# Minibinder design against a Bacteroidaceae lipocalin-like protein

The target is a lipocalin-like domain-containing protein from Bacteroidaceae, and the sequence used here may cover only one domain of it. The binding site spans several β-strands and neighbouring loops, with a mix of aromatic, polar and charged side chains.

Target sequence: MVKFIFRIMMCVSLLAMTTACSEDEETPVVYQEVNYATMNGTWMLTEFNGAPLQEGQYVYITFNRKEHTFEMYENMGSMYSHKSTGSFEIEEDEDLGYILTGEYDYSHNPLKEYIVSEMTDETMKWTVKDNAEDVSVYTRCAEIPEDILNGSRSLK

Starting binder, a helical minibinder of 89 residues: SEELKRLRREARDQMVEATRKYGERSGGKIDVEELFQFLYESGLSTISQPKLFYAYNQLEDELMEKYKDEISKMSSAEEVVELIRKVFA

Folding the sequences together gives this model.
Amino acid sequence: MVKFIFRIMMCVSLLAMTTACSEDEETPVVYQEVNYATMNGTWMLTEFNGAPLQEGQYVYITFNRKEHTFEMYENMGSMYSHKSTGSFEIEEDEDLGYILTGEYDYSHNPLKEYIVSEMTDETMKWTVKDNAEDVSVYTRCAEIPEDILNGSRSLK
Amino acid sequence: SEELKRLRREARDQMVEATRKYGERSGGKIDVEELFQFLYESGLSTISQPKLFYAYNQLEDELMEKYKDEISKMSSAEEVVELIRKVFA
Repeated sequence: MVKFIFRIMMCVSLLAMTTACSEDEETPVVYQEVNYATMNGTWMLTEFNGAPLQEGQYVYITFNRKEHTFEMYENMGSMYSHKSTGSFEIEEDEDLGYILTGEYDYSHNPLKEYIVSEMTDETMKWTVKDNAEDVSVYTRCAEIPEDILNGSRSLK
Repeated sequence: SEELKRLRREARDQMVEATRKYGERSGGKIDVEELFQFLYESGLSTISQPKLFYAYNQLEDELMEKYKDEISKMSSAEEVVELIRKVFA
């Protein structure tokens, strides 16, 4: 009787101690599911190839969850600001997780395929599917600057 | 430098390929604004290689600044290919 009760109490104490240690050892990181709703809205590029952008560089992308479309405003090293539009899809890969794919409207060229990970309300990470060292970080923003929206230059 | 020369050659070769693909899509006809949009969207495939992407953008800028008017008078994508090969040799 006493021996059996003592063993049960030891197991409960050990389980409680294990649970407490697990809770104490980790800071919870809560990442969002990547889907059309969580992709939706406007994002700006804040890290490219693991580094901050150079002065004057920018990428802004607006995703539309209902139409599955994007608009991108980019200048990463041109005399001209550029706008592109296209379609996007979020696919789930058993091994890689969430994959961003798509197609540019004008050329019908495919986007690079990106693994989208570490999504929060504020940031997401893109990794080129075929190049794990090509990592970008996008940060949510409220709007694209008016001068970029209105000053996207036509080709001369 | 040898690296810059190599990057410019690679960017030129990709621009030639993009121009030929544009020609196939357009039936060989040139609309200069459509061509440059097509070249831009094609160059985005190099964005993961920043030095190559920058080199491609420099060639695109030069093509537009110096040769847009000449290209607007061309009747085929192959004429544009020959121009790109000539000016970015």

None of these binders has been made or assayed, so all structures and binding effects are predictions. Each trial mutates the baseline, meaning the best design so far, and is compared with it. Mutated positions always belong to the binder.

## Trial 1: arginine 25 to tyrosine, serine 45 to proline

Arg25, in helix 1, hydrogen-bonds to the backbone of target Tyr106 and rests against target His108. The backbone of Ser45, in helix 2, hydrogen-bonds to target Lys112. The predicted effect of the pair is a looser hold, so the baseline stays.

The mutant cannot be placed reliably on the target. Proline may distort helix 2, but the two mutations cannot be judged separately.

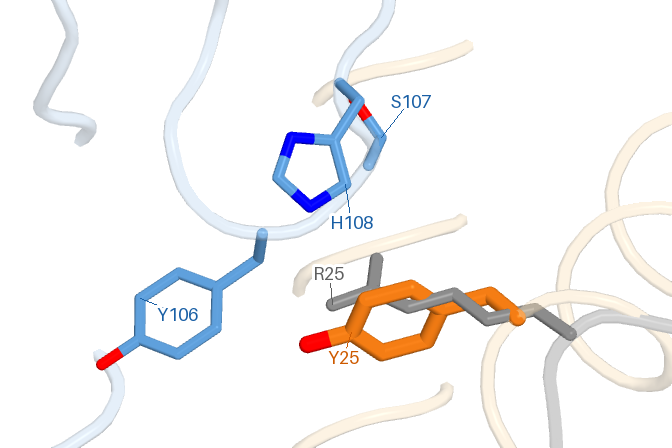
Arginine 25 to tyrosine near target Tyr106, Ser107 and His108, with the old side chain gray, the new one orange and target residues blue. Here and below, any dashes link polar atoms that lie close in one sampled model; the text goes by what most predictions agree on, which may be fewer bonds.

## Trial 2: phenylalanine 53 to tyrosine

Phe53, in helix 3, lies against target Glu74. Provided tyrosine is present, the hold is predicted to tighten greatly, and this becomes the baseline.

Tyr53 keeps the ring contact and adds a hydrogen bond to Glu74. The hydroxyl probably gives the carboxylate a polar partner that phenylalanine cannot supply.

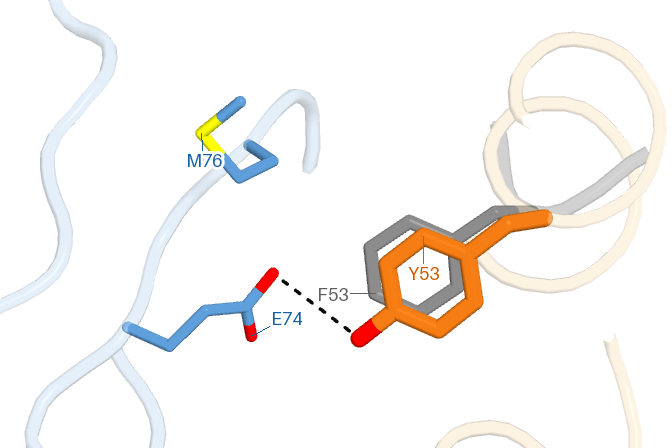
Phenylalanine 53 to tyrosine, with target Glu74 and Met76.

## Trial 3: glutamate 34 to valine

Glu34, in helix 2, hydrogen-bonds to target Tyr106 and touches both it and target Leu155. With valine, the modelled complex seems more tightly bound, and the mutation is carried forward.

Val34 keeps only the packing on Tyr106, while binder Glu41 regains a hydrogen bond to that residue's backbone. A small nonpolar group may suit the aromatic surface better than a carboxylate, which is costly to strip of water.

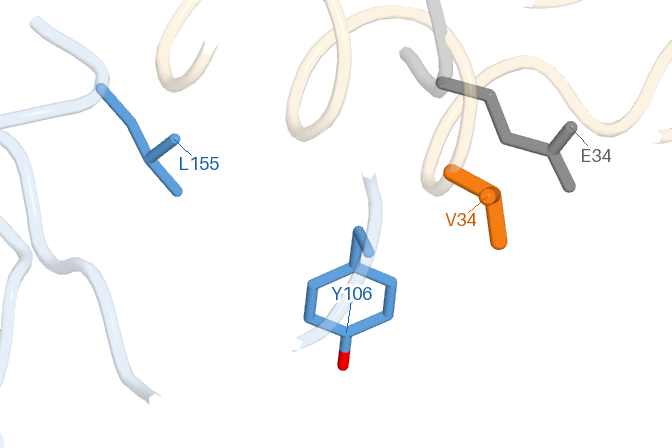
Glutamate 34 to valine, with target Tyr106 and Leu155.

## Trial 4: phenylalanine 36 to aspartate

Phe36, in helix 2, has no consistent target contact in this baseline. The computed effect of aspartate is a looser hold, and phenylalanine stays.

Asp36 and binder Glu60 both form salt bridges with target Arg153, so the contacts do not explain the loss. The ring may help support the binder's own fold.

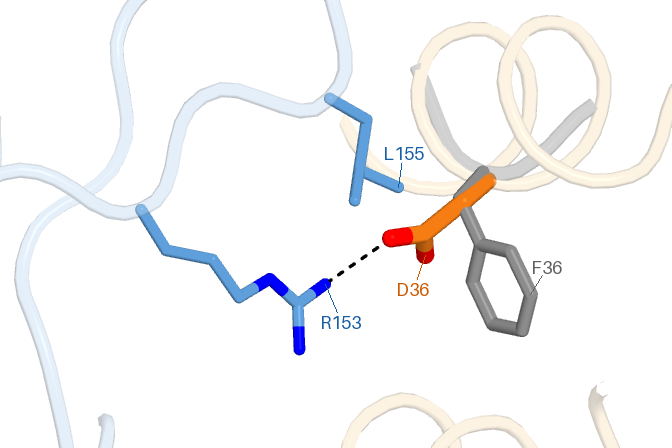
Phenylalanine 36 to aspartate, with target Arg153 and Leu155.

## Trial 5: tyrosine 40 to histidine, methionine 64 to phenylalanine

Tyr40, in helix 2, hydrogen-bonds to target Glu74 and lies against target His82 and Ser84. Met64, in helix 3, makes no lasting contact here. Provided both mutations are present, the hold is expected to tighten, and both join the baseline.

His40 keeps the Glu74 bond and the His82 contact. Phe64 reaches target Tyr80, Arg153 and Leu155, and binder Phe36 and Glu60 also engage Arg153. Better coverage of that patch is a plausible cause, though neither mutation is tested alone.

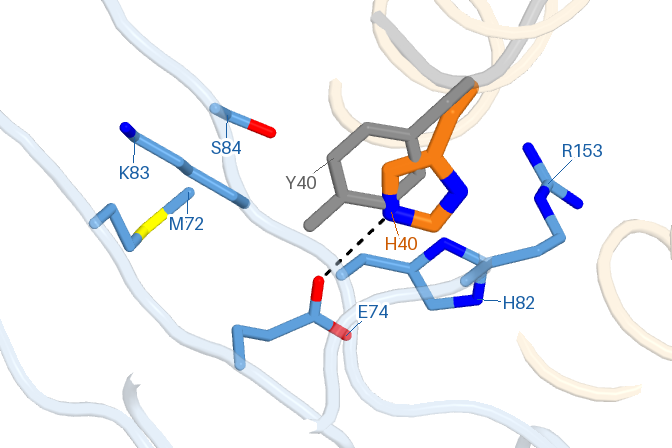
Tyrosine 40 to histidine, with target residues including Glu74, His82 and Ser84.

## Trial 6: phenylalanine 38 to tyrosine

Phe38, in helix 2, rests on target Ser107. With tyrosine, the predicted complex seems about as tightly bound, so the baseline is unchanged.

Tyr38 adds packing on target Tyr106 and a hydrogen bond to its backbone. That bond may merely replace one to water.

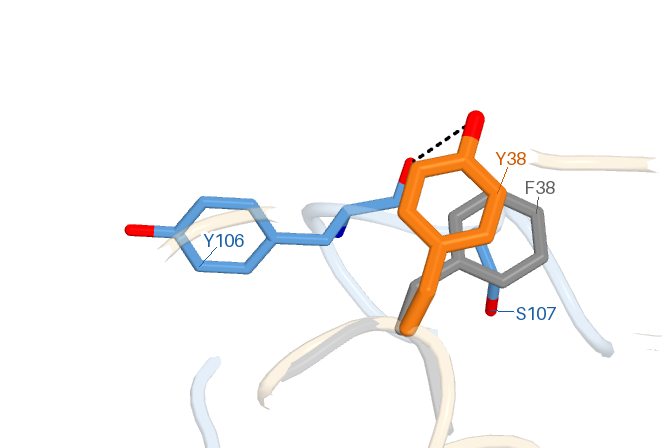
Phenylalanine 38 to tyrosine, with target Tyr106 and Ser107.

## Trial 7: glutamate 65 to aspartate

Glu65, in helix 3, touches target Met79 and Tyr80 and hydrogen-bonds to the latter. The modelled hold with aspartate is neither tighter nor looser, and glutamate remains.

The shorter acid loses Met79 but keeps its interactions with Tyr80, which may be the partner that matters.

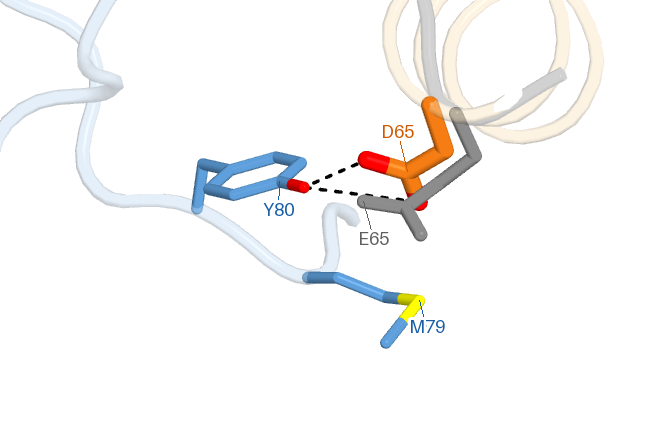
Glutamate 65 to aspartate, with target Met79 and Tyr80.

## Trial 8: phenylalanine 38 to asparagine

Phe38 again starts out against target Ser107. Provided asparagine is present, the hold is predicted to stay much the same, and the baseline stands.

Asn38 also touches Ser107. Since three different side chains perform alike, this position seems not to need a ring.

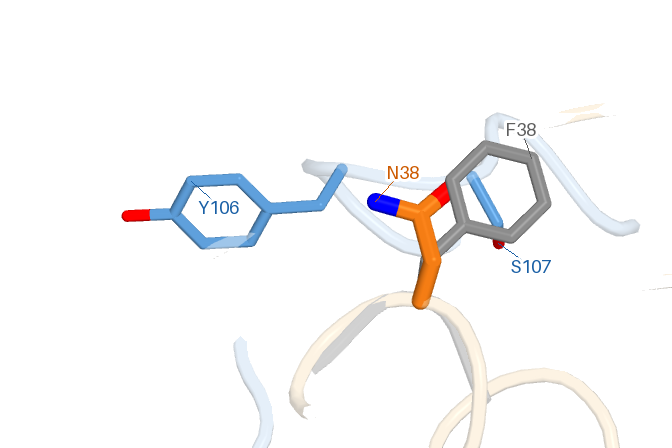
Phenylalanine 38 to asparagine, with target Tyr106 and Ser107.

## Trial 9: leucine 44 to arginine, phenylalanine 64 to alanine

Leu44, in helix 2, sits against target Met72 and Tyr104, while Phe64 covers target Tyr80, Arg153 and Leu155. With both mutations, the modelled complex seems far more loosely bound, and neither is kept.

Arg44 retains the packing and adds a salt bridge to target Glu74, whereas Ala64 has no stable contact. Placing a charge on a hydrophobic patch, removing the ring, or both could be responsible.

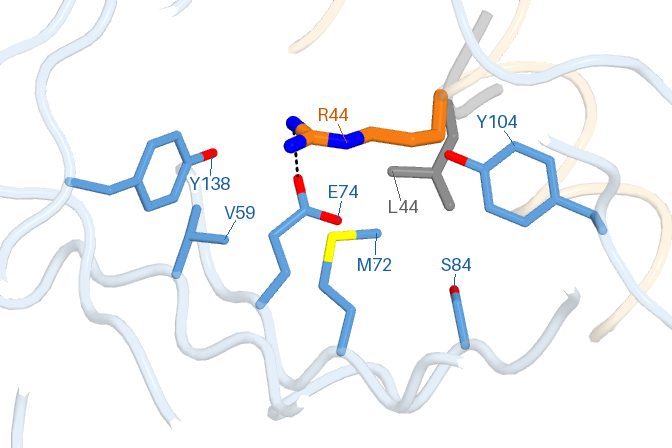
Leucine 44 to arginine, with target residues including Met72, Glu74 and Tyr104.

## Trial 10: serine 45 to tryptophan

Ser45 meets target Lys112 through a backbone hydrogen bond. Tryptophan has little predicted effect on the hold and is not adopted.

Trp45 keeps that bond and spreads over target Pro110, Leu111 and Lys112. The extra surface brings no evident gain, suggesting that the backbone matters more than the side chain here.

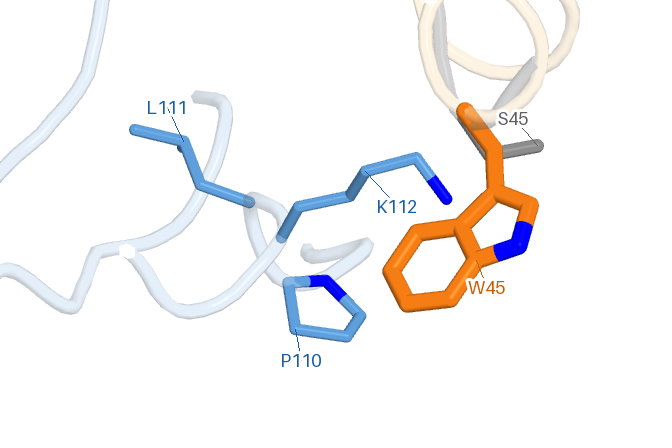
Serine 45 to tryptophan, with target Pro110, Leu111 and Lys112.

## Trial 11: glutamate 60 to tryptophan

Glu60, in helix 3, forms a salt bridge with target Arg153. Provided tryptophan is present, the hold is expected to loosen sharply, so glutamate stays.

Trp60 leans on target His82 instead, and binder Phe36 also loses Arg153. The acid probably holds the arginine in place, although the new ring's bulk may contribute to the loss.

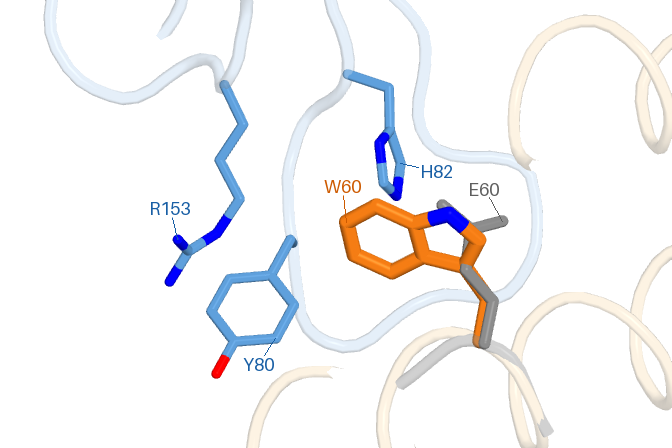
Glutamate 60 to tryptophan, with target Tyr80, His82 and Arg153.

## Trial 12: glutamate 33 to tryptophan

Glu33, in helix 2, touches target Leu155. With tryptophan, the computed complex seems just as tightly bound, leaving the baseline as it is.

Trp33 contacts target Arg153 as well as Leu155. These residues lie near the end of the target chain, where further covering may add little.

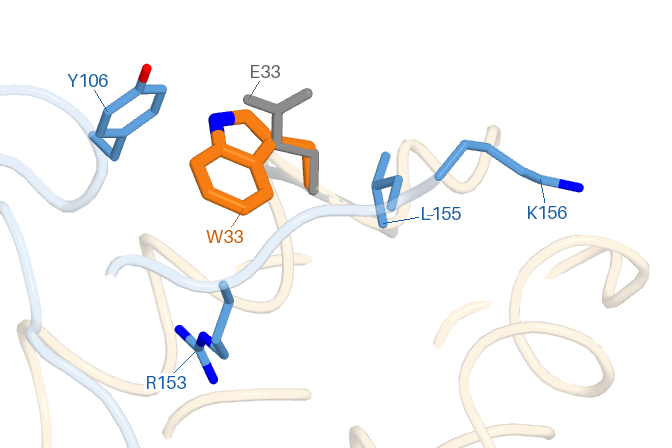
Glutamate 33 to tryptophan, with target Tyr106, Arg153, Leu155 and Lys156.

## Trial 13: leucine 44 to asparagine, aspartate 61 to glycine

Leu44 lies on target Met72 and Tyr104. Asp61, in helix 3, nestles against target Ser78, Met79 and Tyr80, hydrogen-bonding to Ser78 and the Met79 backbone. The predicted effect of the pair is a much looser hold, and both are dropped.

Asn44 hydrogen-bonds to target Glu74 and Tyr104 but leaves Met72. Gly61 only grazes its loop, and the binder shifts on the target. Either mutation could remove an anchor, and glycine may also weaken the helix.

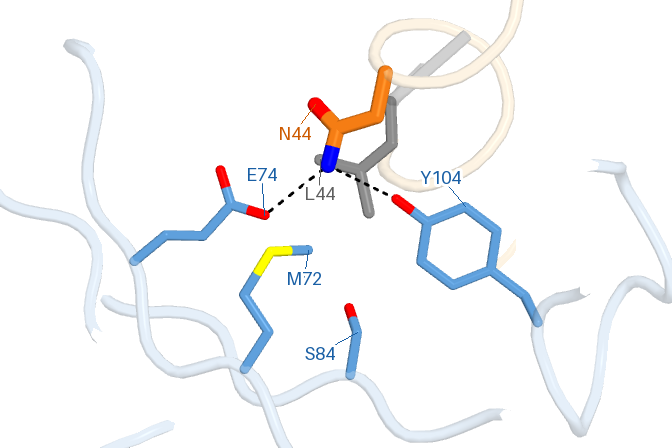
Leucine 44 to asparagine, with target Met72, Glu74, Ser84 and Tyr104.

## Trial 14: phenylalanine 64 to histidine, serine 72 to proline

Phe64 contacts target Tyr80, Arg153 and Leu155, while binder Ser72, in helix 3, has no regular target partner. Provided both mutations are present, the modelled hold loosens, and the baseline is retained.

His64 reaches only Leu155, and Pro72 likewise finds no partner. The smaller, more polar ring may cover the patch poorly, or the proline may disturb the helix.

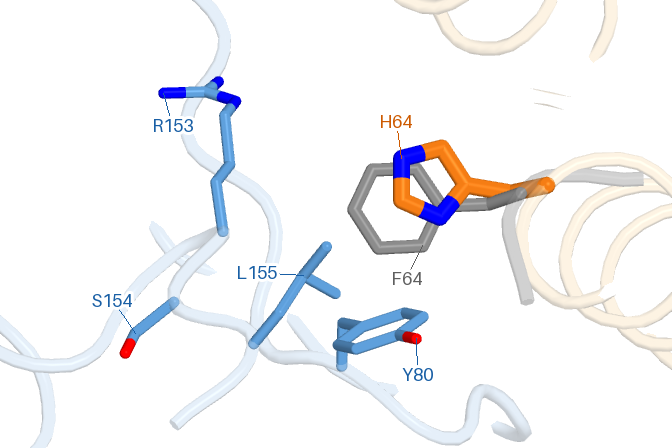
Phenylalanine 64 to histidine, with target Tyr80, Arg153, Ser154 and Leu155.

## Trial 15: aspartate 61 to methionine

Asp61 hydrogen-bonds to target Ser78 and the Met79 backbone, and also touches target Tyr80. With methionine, the predicted complex seems more loosely bound, so aspartate stays.

Met61 touches Met79 and Tyr80 without the hydrogen bonds, and binder Phe64 loses Tyr80. The loop appears to need a hydrogen-bond acceptor here, which fits the glycine variant too.

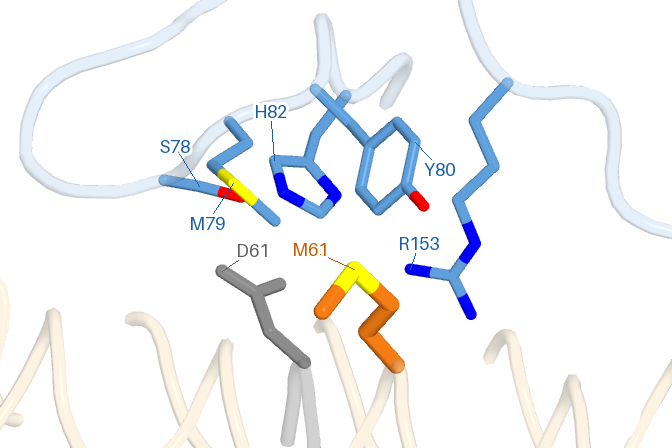
Aspartate 61 to methionine, with target residues including Ser78, Met79 and Tyr80.

## Trial 16: arginine 25 to histidine

In this baseline, Arg25 hydrogen-bonds to the backbone of target Ser107 and rests against target His108. The computed hold with histidine is neither tighter nor looser, and arginine remains.

His25 merely brushes Ser107, so the arginine's contacts seem dispensable. This hints that proline caused the loss in trial 1, though tyrosine at 25 is never tested alone.

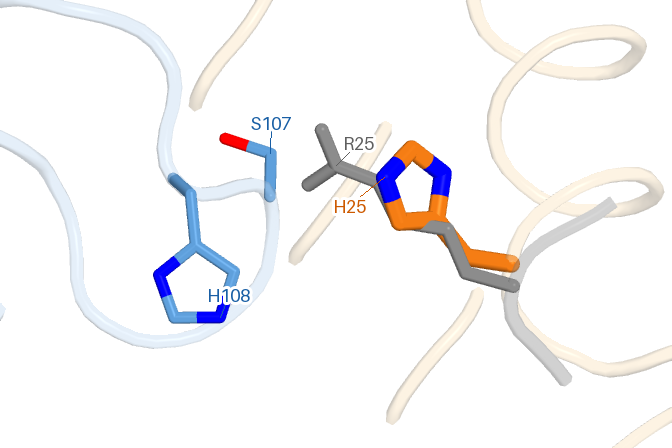
Arginine 25 to histidine, with target Ser107 and His108.

## Trial 17: glutamate 60 to leucine

Glu60 pairs with target Arg153 through its charge. Provided leucine is present, the hold is predicted to loosen greatly, and the mutation is discarded.

Leu60 has no persistent target contact. Binder Phe36 again loses Arg153, and binder His40 loses its bond to target Glu74. Two nonpolar replacements of different size fare similarly, pointing to the missing salt bridge as the likely cause.

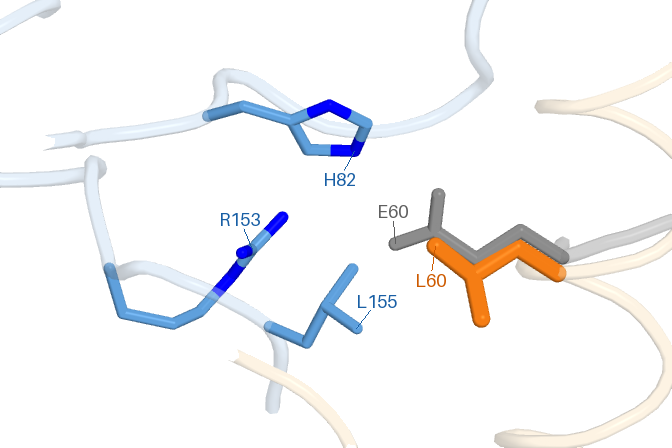
Glutamate 60 to leucine, with target His82, Arg153 and Leu155.

## The resulting design

The best design comes from trial 5 and carries glutamate 34 to valine, tyrosine 40 to histidine, phenylalanine 53 to tyrosine and methionine 64 to phenylalanine. It is predicted to bind far better than the starting binder, with a confidently modelled interface.

Final binder: SEELKRLRREARDQMVEATRKYGERSGGKIDVEVLFQFLHESGLSTISQPKLYYAYNQLEDELFEKYKDEISKMSSAEEVVELIRKVFA

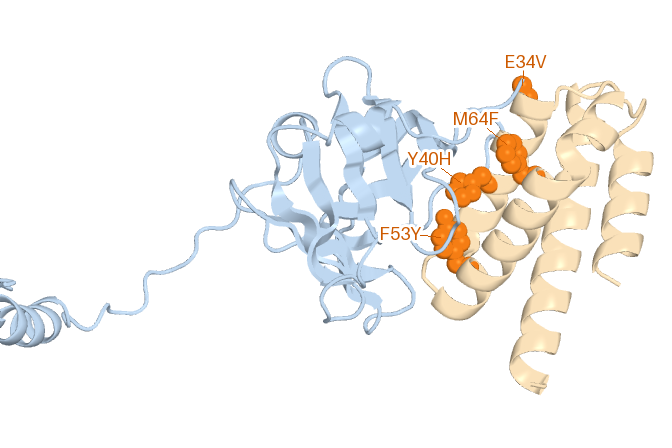
The whole final complex, with the target pale blue, the binder pale orange and side chains that differ from the start as orange spheres.

## What this target wants from a binder

The predictions favor an interface carried by helices 2 and 3. The best-supported choices on the binder are tyrosine at 53 to hydrogen-bond with target Glu74, glutamate at 60 to pair with target Arg153, and aspartate at 61 to grip the loop at target Ser78 and Met79. Valine is preferred to glutamate at 34, beside target Tyr106, and phenylalanine to aspartate at 36.

Evidence from paired mutations is less certain. It favors leucine at 44 on target Met72 and Tyr104, and phenylalanine at 64 on target Tyr80, Arg153 and Leu155, together with histidine at 40 near target Glu74. Binder Glu41 hydrogen-bonds to target Tyr106 and Ser107 but is never varied.

Binder positions 25, 33, 38, 45 and 65 each tolerate a replacement without predicted gain. The models argue against removing the acids at 60 and 61 and, more tentatively, against helix prolines, polar residues at 44 and smaller residues at 64. An added salt bridge or a larger ring does not by itself ensure tighter predicted binding.